Designing a nanobody against an Immunity protein 52 domain-containing protein

Target, Immunity protein 52 domain-containing protein: MAVVFEQLGAIAKAIHSHAPTLSTWYLTGDTKEEAHLYPAFENWKPTTPALAVLRTEFSDAPHQPQIISLWDGGDDESTGATLTFLVASKERPKKIEADFNDEAIFSADQAIDVVRDITQLTSPAYVTVEPFGYVDKQVFDDKPGVGWMLYLPKVITQQQVPEARALIPVPAKGKQAGTIIVSVTDAPFSVDNPEHVAIANRIEIRLVDQDLLPAYVEI

Starting nanobody, numbered sequentially along the chain: EVQLVESGGGLVQPGGSLRLSCAASGRISSALLMGWFRQAPGKGRELVASIAVTGNFEYYPDSVEGRFTISRDNAKRMVYLQMNSLRAEDTAVYYCAALGHGEYGKLHYYWGQGTQVTVSS

Computed backbone of the complex, before any changes:
Amino acid sequence: MAVVFEQLGAIAKAIHSHAPTLSTWYLTGDTKEEAHLYPAFENWKPTTPALAVLRTEFSDAPHQPQIISLWDGGDDESTGATLTFLVASKERPKKIEADFNDEAIFSADQAIDVVRDITQLTSPAYVTVEPFGYVDKQVFDDKPGVGWMLYLPKVITQQQVPEARALIPVPAKGKQAGTIIVSVTDAPFSVDNPEHVAIANRIEIRLVDQDLLPAYVEI
Amino acid sequence: EVQLVESGGGLVQPGGSLRLSCAASGRISSALLMGWFRQAPGKGRELVASIAVTGNFEYYPDSVEGRFTISRDNAKRMVYLQMNSLRAEDTAVYYCAALGHGEYGKLHYYWGQGTQVTVSS
Repeated sequence: MAVVFEQLGAIAKAIHSHAPTLSTWYLTGDTKEEAHLYPAFENWKPTTPALAVLRTEFSDAPHQPQIISLWDGGDDESTGATLTFLVASKERPKKIEADFNDEAIFSADQAIDVVRDITQLTSPAYVTVEPFGYVDKQVFDDKPGVGWMLYLPKVITQQQVPEARALIPVPAKGKQAGTIIVSVTDAPFSVDNPEHVAIANRIEIRLVDQDLLPAYVEI
Repeated sequence: EVQLVESGGGLVQPGGSLRLSCAASGRISSALLMGWFRQAPGKGRELVASIAVTGNFEYYPDSVEGRFTISRDNAKRMVYLQMNSLRAEDTAVYYCAALGHGEYGKLHYYWGQGTQVTVSS
């Protein structure tokens, strides 16, 4: 519990460094007033009240999946963000998901920097950056899609994936441990642009052809 | 604005199998989880399976683990529940559900209308 919540604080801090308006996160609630009662973090560390509330909620629901759901307090439909930690059963992987209503909240460079920071904080099996709706259009249901960006903890070369518009080493300096694969570099990725989807999907197919894209069950 | 329509319910003998289907309209990819709940007469709704829209997340309570399997087809906007080794206690209305963010970040279930499953000896 506390370790996961500390990890979410580190992720929220990384997001904030590239999206300064996302400075405060709260536990959720049924009314606007209730949903502002418990700031999740102070100085990017879990608050004692938020931890106590979450411990009680999980204690009261032992036969359901454990979900930590935070929001930024924004009540405008065109802005706002959530940060969710999803704990599967003991034999299934964990998932962290950050959702942003403002699809333009990050430039490509800012999104790359956020992904780089998250990979160093969490050592993930993969990270995706994709717009709402892309999952309905990717090629393989049983594997991560590329979307706008896909991080894999592998060294990937342009010769292996010539369709990629950029391949960003992670870390930025020193011995490369992973790669951020970028599908579109001249505009934000749009799920409504069939050319963007086609580029992402060609990369996805190439990654499978090169035996570089794991299935979810292999992770 | 996800609408969910279940199908595949019916009468089955104990030990039999049924496959339930859930057709989603709107954007299924906005849901954090898709799932199946059931409700027997006089009881509350209970979760029987959930699956993430992306990734390798599935959850089953002990009462159905090993007998029920949830699956998804995102391109067709479908969620399925395969129910094997059915027992009389599995008799219930089965609801497809989508869990997504509502107002104030609160997770909210969007429900289908339900489909009846009756296991009769």

All structures and effects on binding described here are computed by a model, and none has been measured.

1. The binder substitutions L32→F in CDR1 and G55→R in CDR2 are together expected to hurt. L32 lies against target I67, T84 and L86, and the larger phenylalanine keeps these partners while reaching K95 and E97. G55 sits at the edge of target Y126 and Y216, where arginine finds no lasting partner. Binder framework residues R72 and N74 also lose their hydrogen bonds to target D141. Either substitution could be responsible, and the starting design remains the best design so far.

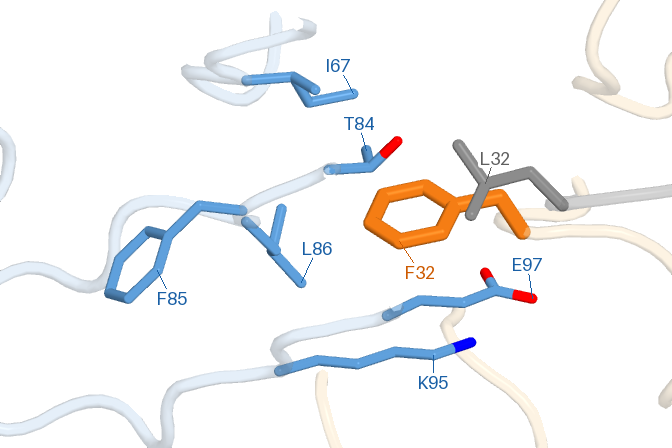
Binder L32→F near target I67, T84, L86, K95 and E97, with the old side chain in gray, the new one in orange and target residues in blue. These views use one predicted model apiece and draw its polar contacts as dashes; the description keeps to bonds found in a majority of the models.

2. With S30→V in CDR1 and G55→M in CDR2, the nanobody is less likely to bind than the starting design, by the model. Valine rests on target F132, which serine only grazes, and methionine reaches target L86, P93 and K95. However, binder V53 and T54 lose their packing against target V135, and binder Y59 comes off target P65. Making room for a side chain at position 55 may displace CDR2, although this pair cannot establish that. Neither substitution is kept.

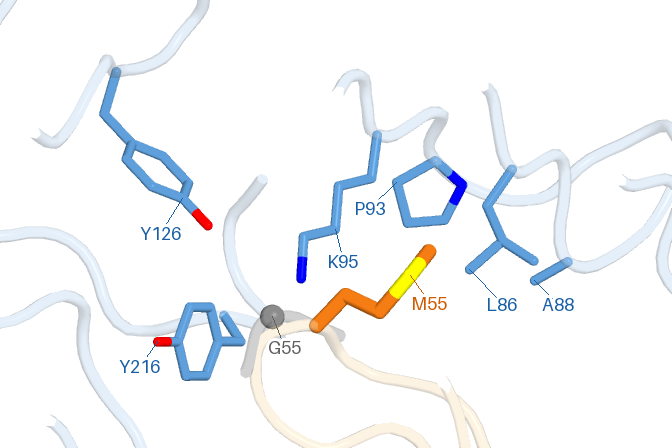
Binder G55→M among target L86, P93, K95, Y126 and Y216.

3. S50→T in CDR2 is expected to make little difference. Threonine adds a methyl group, but like serine it only brushes target P65. A few contacts elsewhere lapse, including that of binder V53 with target V135, without an evident cost. The starting design stays.

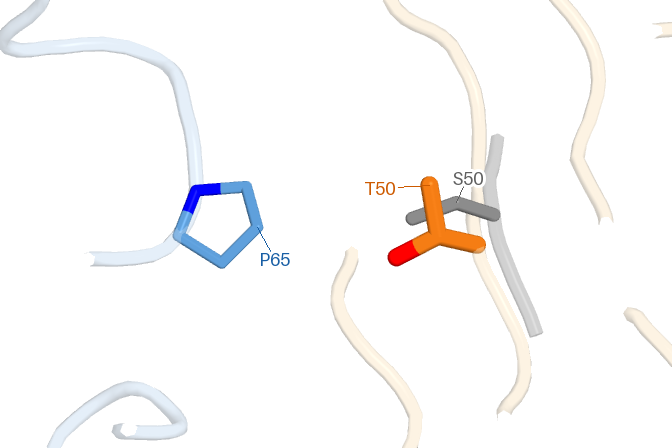
Binder S50→T beside target P65.

4. Combining S30→Y in CDR1 with E103→R in CDR3 is expected to help. Tyrosine lays an aromatic ring against target F132, which serine hardly reaches. Position 103 remains peripheral, but arginine now approaches target D75 as well as G29. A positive charge plausibly suits this acidic neighborhood better than glutamate does. Binder Y104 also gains contact with target D75, and binder L47 with target P65. The credit cannot be divided between the substitutions, and both enter the best design so far.

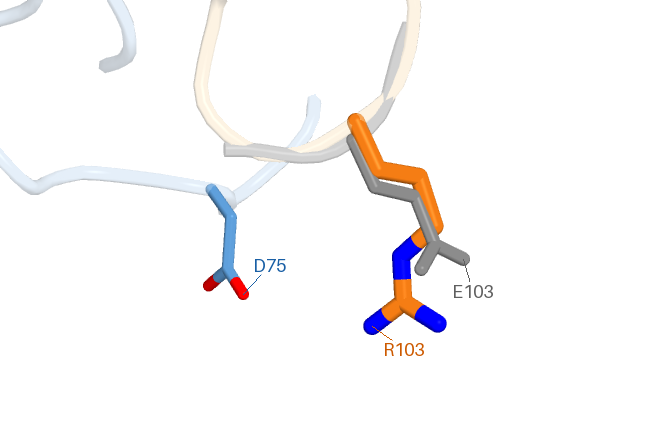
Binder E103→R near target D75.

5. Y104→T in CDR3 makes the nanobody far less likely to bind than the best design so far, by the model. The tyrosine nestles among target D30, T31, K32, A35, W71 and D75, whereas threonine holds no stable contact with the target. A short, branched side chain apparently cannot fill the space taken by the ring, even though it also carries a hydroxyl. Y104 stays.

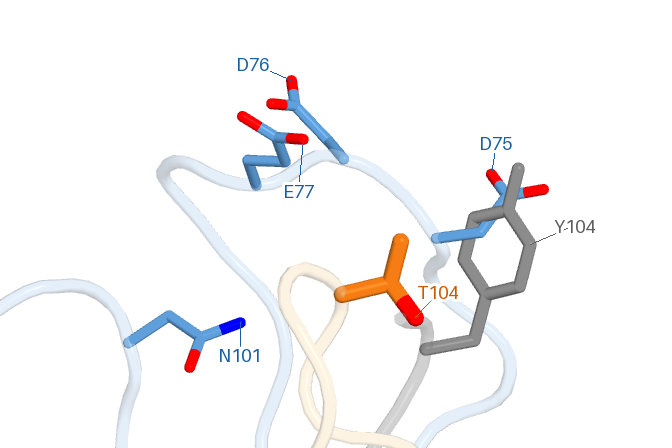
Binder Y104→T, with the old binder laid onto the new pose, near target D75, D76, E77 and N101.

6. Y104→F, at the same CDR3 position, is expected to hurt. Phenylalanine preserves the packing against target T31, K32, A35 and W71 but loses D30 and D75. The penalty is smaller than with threonine, which suggests that the ring does much of the work and that its hydroxyl completes the fit at the polar rim of the site. Tyrosine is retained.

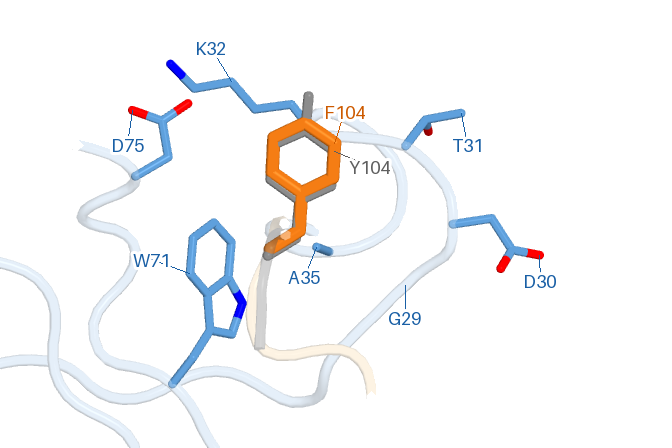
Binder Y104→F among target D30, T31, K32, A35, W71 and D75.

7. Y59→E in CDR2 and L99→V in CDR3 leave the nanobody about as likely to bind, by the model. Y59 lies along target H63, Q64 and P65 and hydrogen-bonds to the Q64 backbone. Glutamate trades all this for a hydrogen bond to the backbone of target S89, while position 99 only skims target I67 with either side chain. Binder framework residues F37, R45 and E46 take up contacts with the target's H63 to P65 loop, perhaps offsetting the loss. The pair is not carried forward.

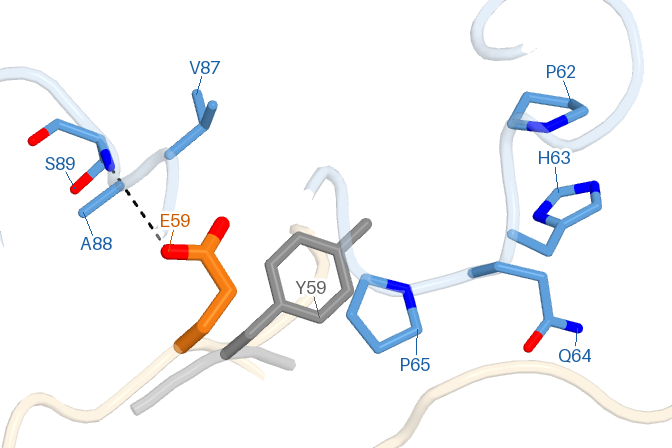
Binder Y59→E near target H63, Q64, P65 and S89.

8. Little change is expected from V53→L in CDR2 together with G105→Y in CDR3. Leucine, like valine, makes only glancing contact with target V135. Tyrosine turns the faint contacts of glycine into packing against target W71 and T82 and a hydrogen bond to target N101, while binder Y104 slips off target D30. Added contacts therefore need not improve a prediction, and the best design so far is unchanged.

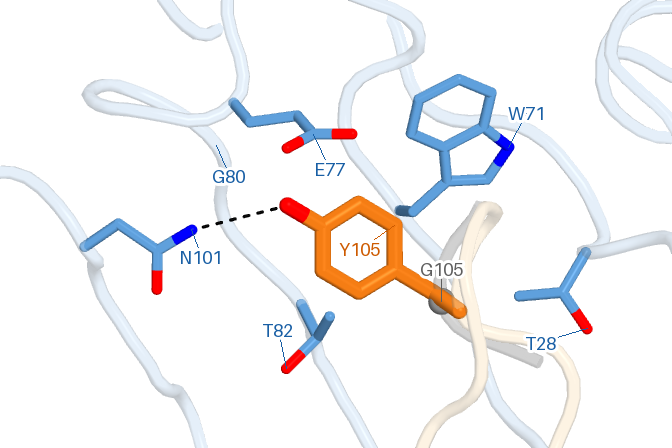
Binder G105→Y near target W71, T82 and N101.

9. The adjacent CDR3 substitutions Y104→R and G105→S are expected to hurt greatly. Arginine still touches target W71 and forms a salt bridge with D75, but it gives up D30, T31, K32 and A35. Serine adds a hydrogen bond to target N101. In the light of step 5, the likeliest reading is that these polar interactions cannot replace a well-seated aromatic ring. Both substitutions are dropped.

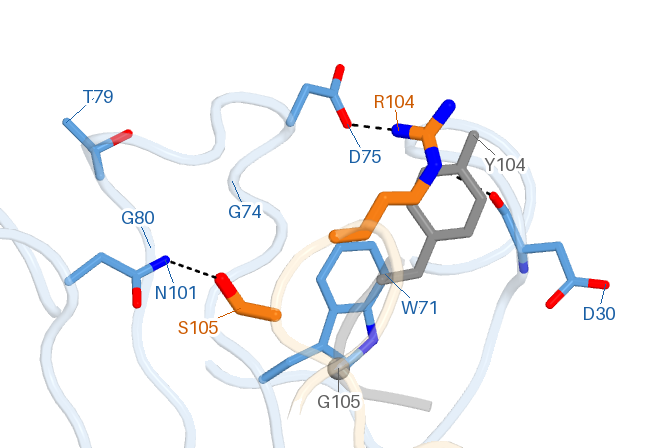
Binder Y104→R and G105→S near target D30, W71, D75 and N101.

10. Y30→R in CDR1 is expected neither to help nor to hurt. Arginine lies against target F132 as tyrosine does, which is reasonable for a long side chain with a flat end. This position does not seem to require an aromatic ring. The best design so far keeps Y30.

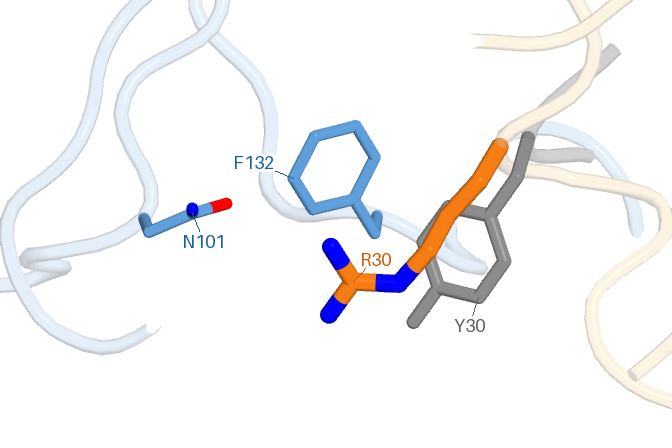
Binder Y30→R near target N101 and F132.

11. By the model, a nanobody with S50→Y in CDR2 and Y104→S in CDR3 is much less likely to bind. The new tyrosine at position 50 settles against target P65, but serine at 104 replaces all the packing of the old ring with a hydrogen bond to the backbone of target G29. Binder L32 and L33 also come away from target L86. The missing ring at 104 is again the probable main cause, and the pair is discarded.

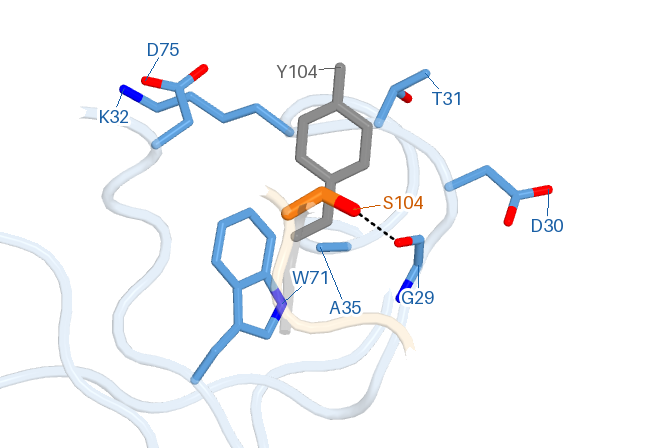
Binder Y104→S among target G29, D30, T31, K32, A35, W71 and D75.

12. Y59→R in CDR2 is expected to hurt. Arginine keeps contact with target P65 but loses H63 and Q64, including the backbone hydrogen bond. Binder F57 also leaves target P65, and binder R77 loses its salt bridge with target D136. Removing the tyrosine may not be the whole explanation, since glutamate is tolerated here alongside L99→V in step 7. One possible difference is that arginine brings neither a replacement hydrogen bond nor new framework contacts. Y59 stays.

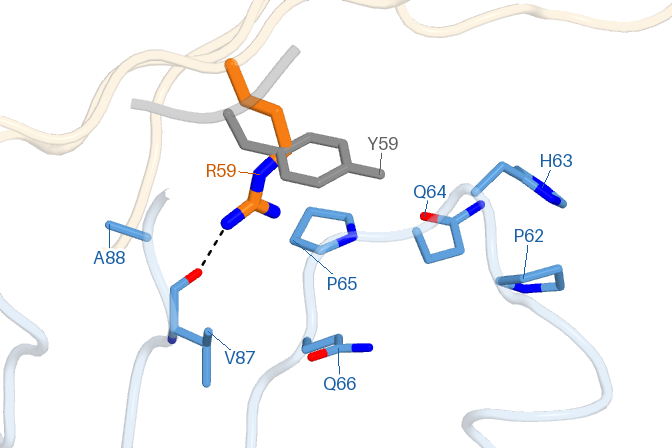
Binder Y59→R near target H63, Q64 and P65.

13. With Y30→D in CDR1, the model finds the nanobody about as likely to bind as before. Aspartate has little of the tyrosine's contact with target F132, while binder S29 gains contact with target V135. Aromatic, positive and negative side chains thus fare alike at position 30. This hints that E103→R matters more in step 4, although it is not tested alone. Y30 is retained.

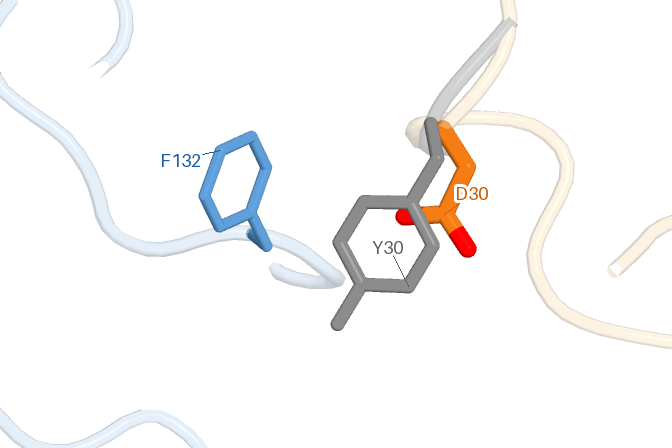
Binder Y30→D beside target F132.

14. T54→Y in CDR2 leaves the nanobody less likely to bind, by the model. Threonine hydrogen-bonds to target K95 through both its backbone and its side chain, and it touches V135. Tyrosine keeps the backbone bond and the V135 contact and reaches target E130, but the side-chain bond is gone. Its hydroxyl probably sits too far out to serve the lysine as threonine's does. T54 is kept.

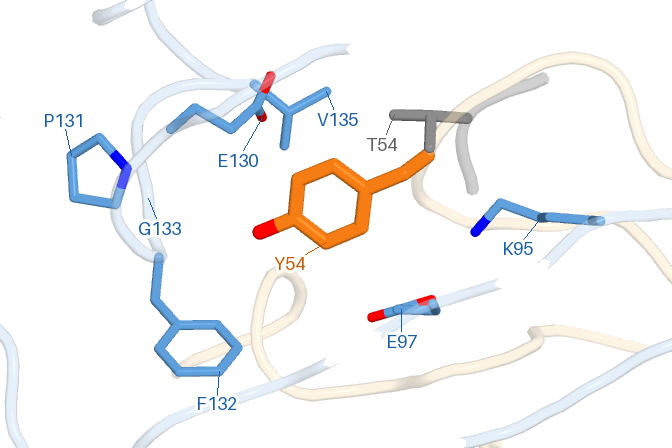
Binder T54→Y near target K95, E97, E130 and V135.

15. Pairing G55→F in CDR2 with Y104→W in CDR3 is expected to hurt. In the best design so far, G55 makes a backbone hydrogen bond to target Y216, which phenylalanine exchanges for packing against target L86, K94 and K95. Tryptophan keeps the partners of Y104 except target D75. The penalty is smaller than in the steps that leave no aromatic ring at 104, but it cannot be assigned to either substitution. Neither is adopted.

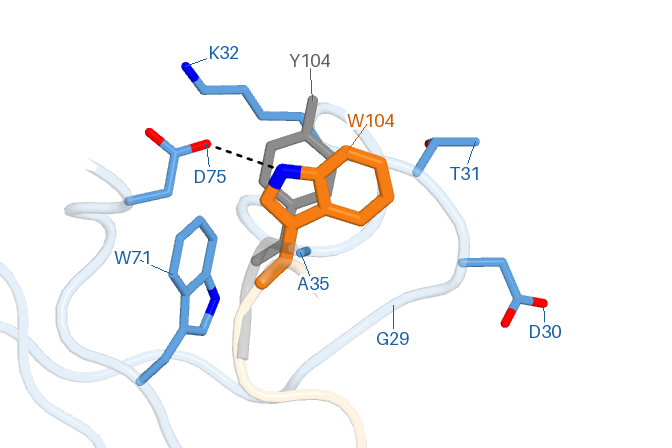
Binder Y104→W among target D30, T31, K32, A35, W71 and D75.

16. N56→G in CDR2 makes the nanobody more likely to bind, by the model. Asparagine leans on target Y216 and hydrogen-bonds to its backbone, whereas glycine only grazes Y126 and Y216. Binder Y59 and R72 lose hydrogen bonds too, so the contacts do not explain the gain. Glycine allows backbone angles that other residues find costly and may let the loop sit with less strain. The substitution joins the best design so far.

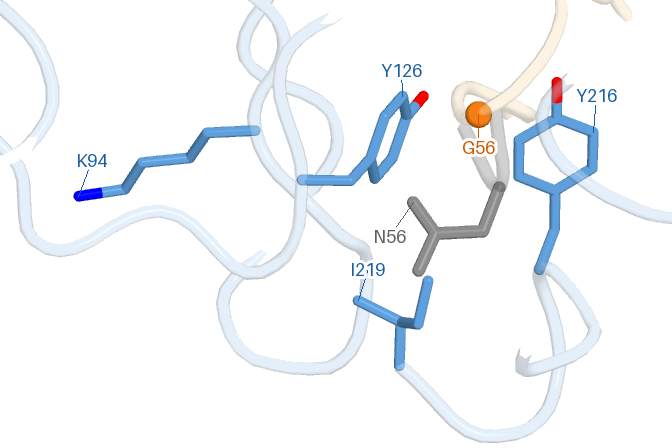
Binder N56→G near target K94, Y126, Y216 and I219.

17. G100→L in CDR3 is expected to help. Neither residue has a lasting contact with the target, so the effect is presumably indirect, perhaps through a firmer CDR3. Elsewhere, binder S29 gains a hydrogen bond to target D136, binder Y59 recovers its bond to the backbone of target Q64, and binder Y60 meets target R92. The leucine is carried forward.

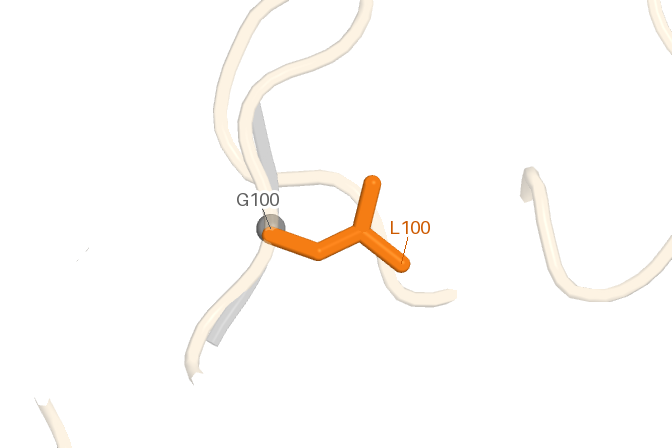
Binder G100→L, with no target residue close enough to be drawn.

The best design overall carries S30→Y, N56→G, G100→L and E103→R. By the model, it is far more likely to bind than the starting nanobody, and its interface is predicted with confidence.

Final sequence: EVQLVESGGGLVQPGGSLRLSCAASGRISYALLMGWFRQAPGKGRELVASIAVTGGFEYYPDSVEGRFTISRDNAKRMVYLQMNSLRAEDTAVYYCAALLHGRYGKLHYYWGQGTQVTVSS

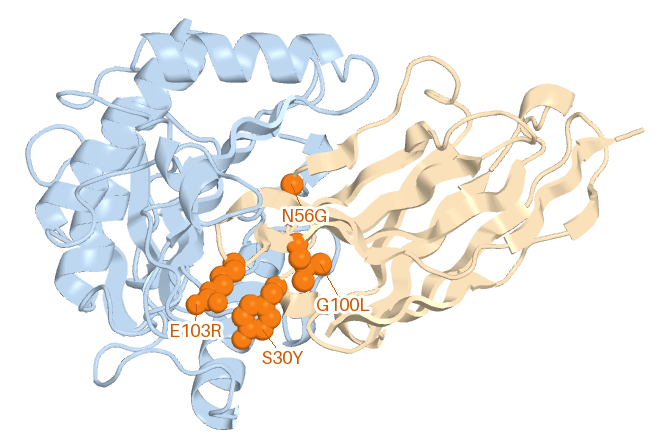
The whole final complex, with the target in pale blue, the binder in pale orange and the side chains that differ from the start as orange spheres.

Against this target, the predictions most clearly favor tyrosine at binder position 104, seated among target D30, T31, K32, A35, W71 and D75. Phenylalanine falls short, and every design with a non-aromatic residue there fares much worse. The favored CDR3 flanks this ring with positive charges, R103 pairing with target D75 and K106 with target D30, and has leucine at 100 away from the target.

In CDR2, the predictions favor threonine at 54 for hydrogen bonding to target K95, and glycine at 56. Glycine is also the safer choice at 55, since every design with a large residue there fares worse, though always alongside a second substitution. The aromatic binder residues F57 and Y59 cover the target surface around H63 to P65 and L86 to A88. Tyrosine at 54 and arginine at 59 are best avoided.

The favored design also holds binder L32 against target T84 and L86, and binder framework residues R72 and R77 in salt bridges with target D136, although no step isolates their contributions. Binder position 30 accepts varied chemistry. Bulk added to gain contacts brings no reliable predicted benefit, while two of the favored substitutions, at 56 and 100, leave residues that scarcely meet the target and may act by shaping the loops.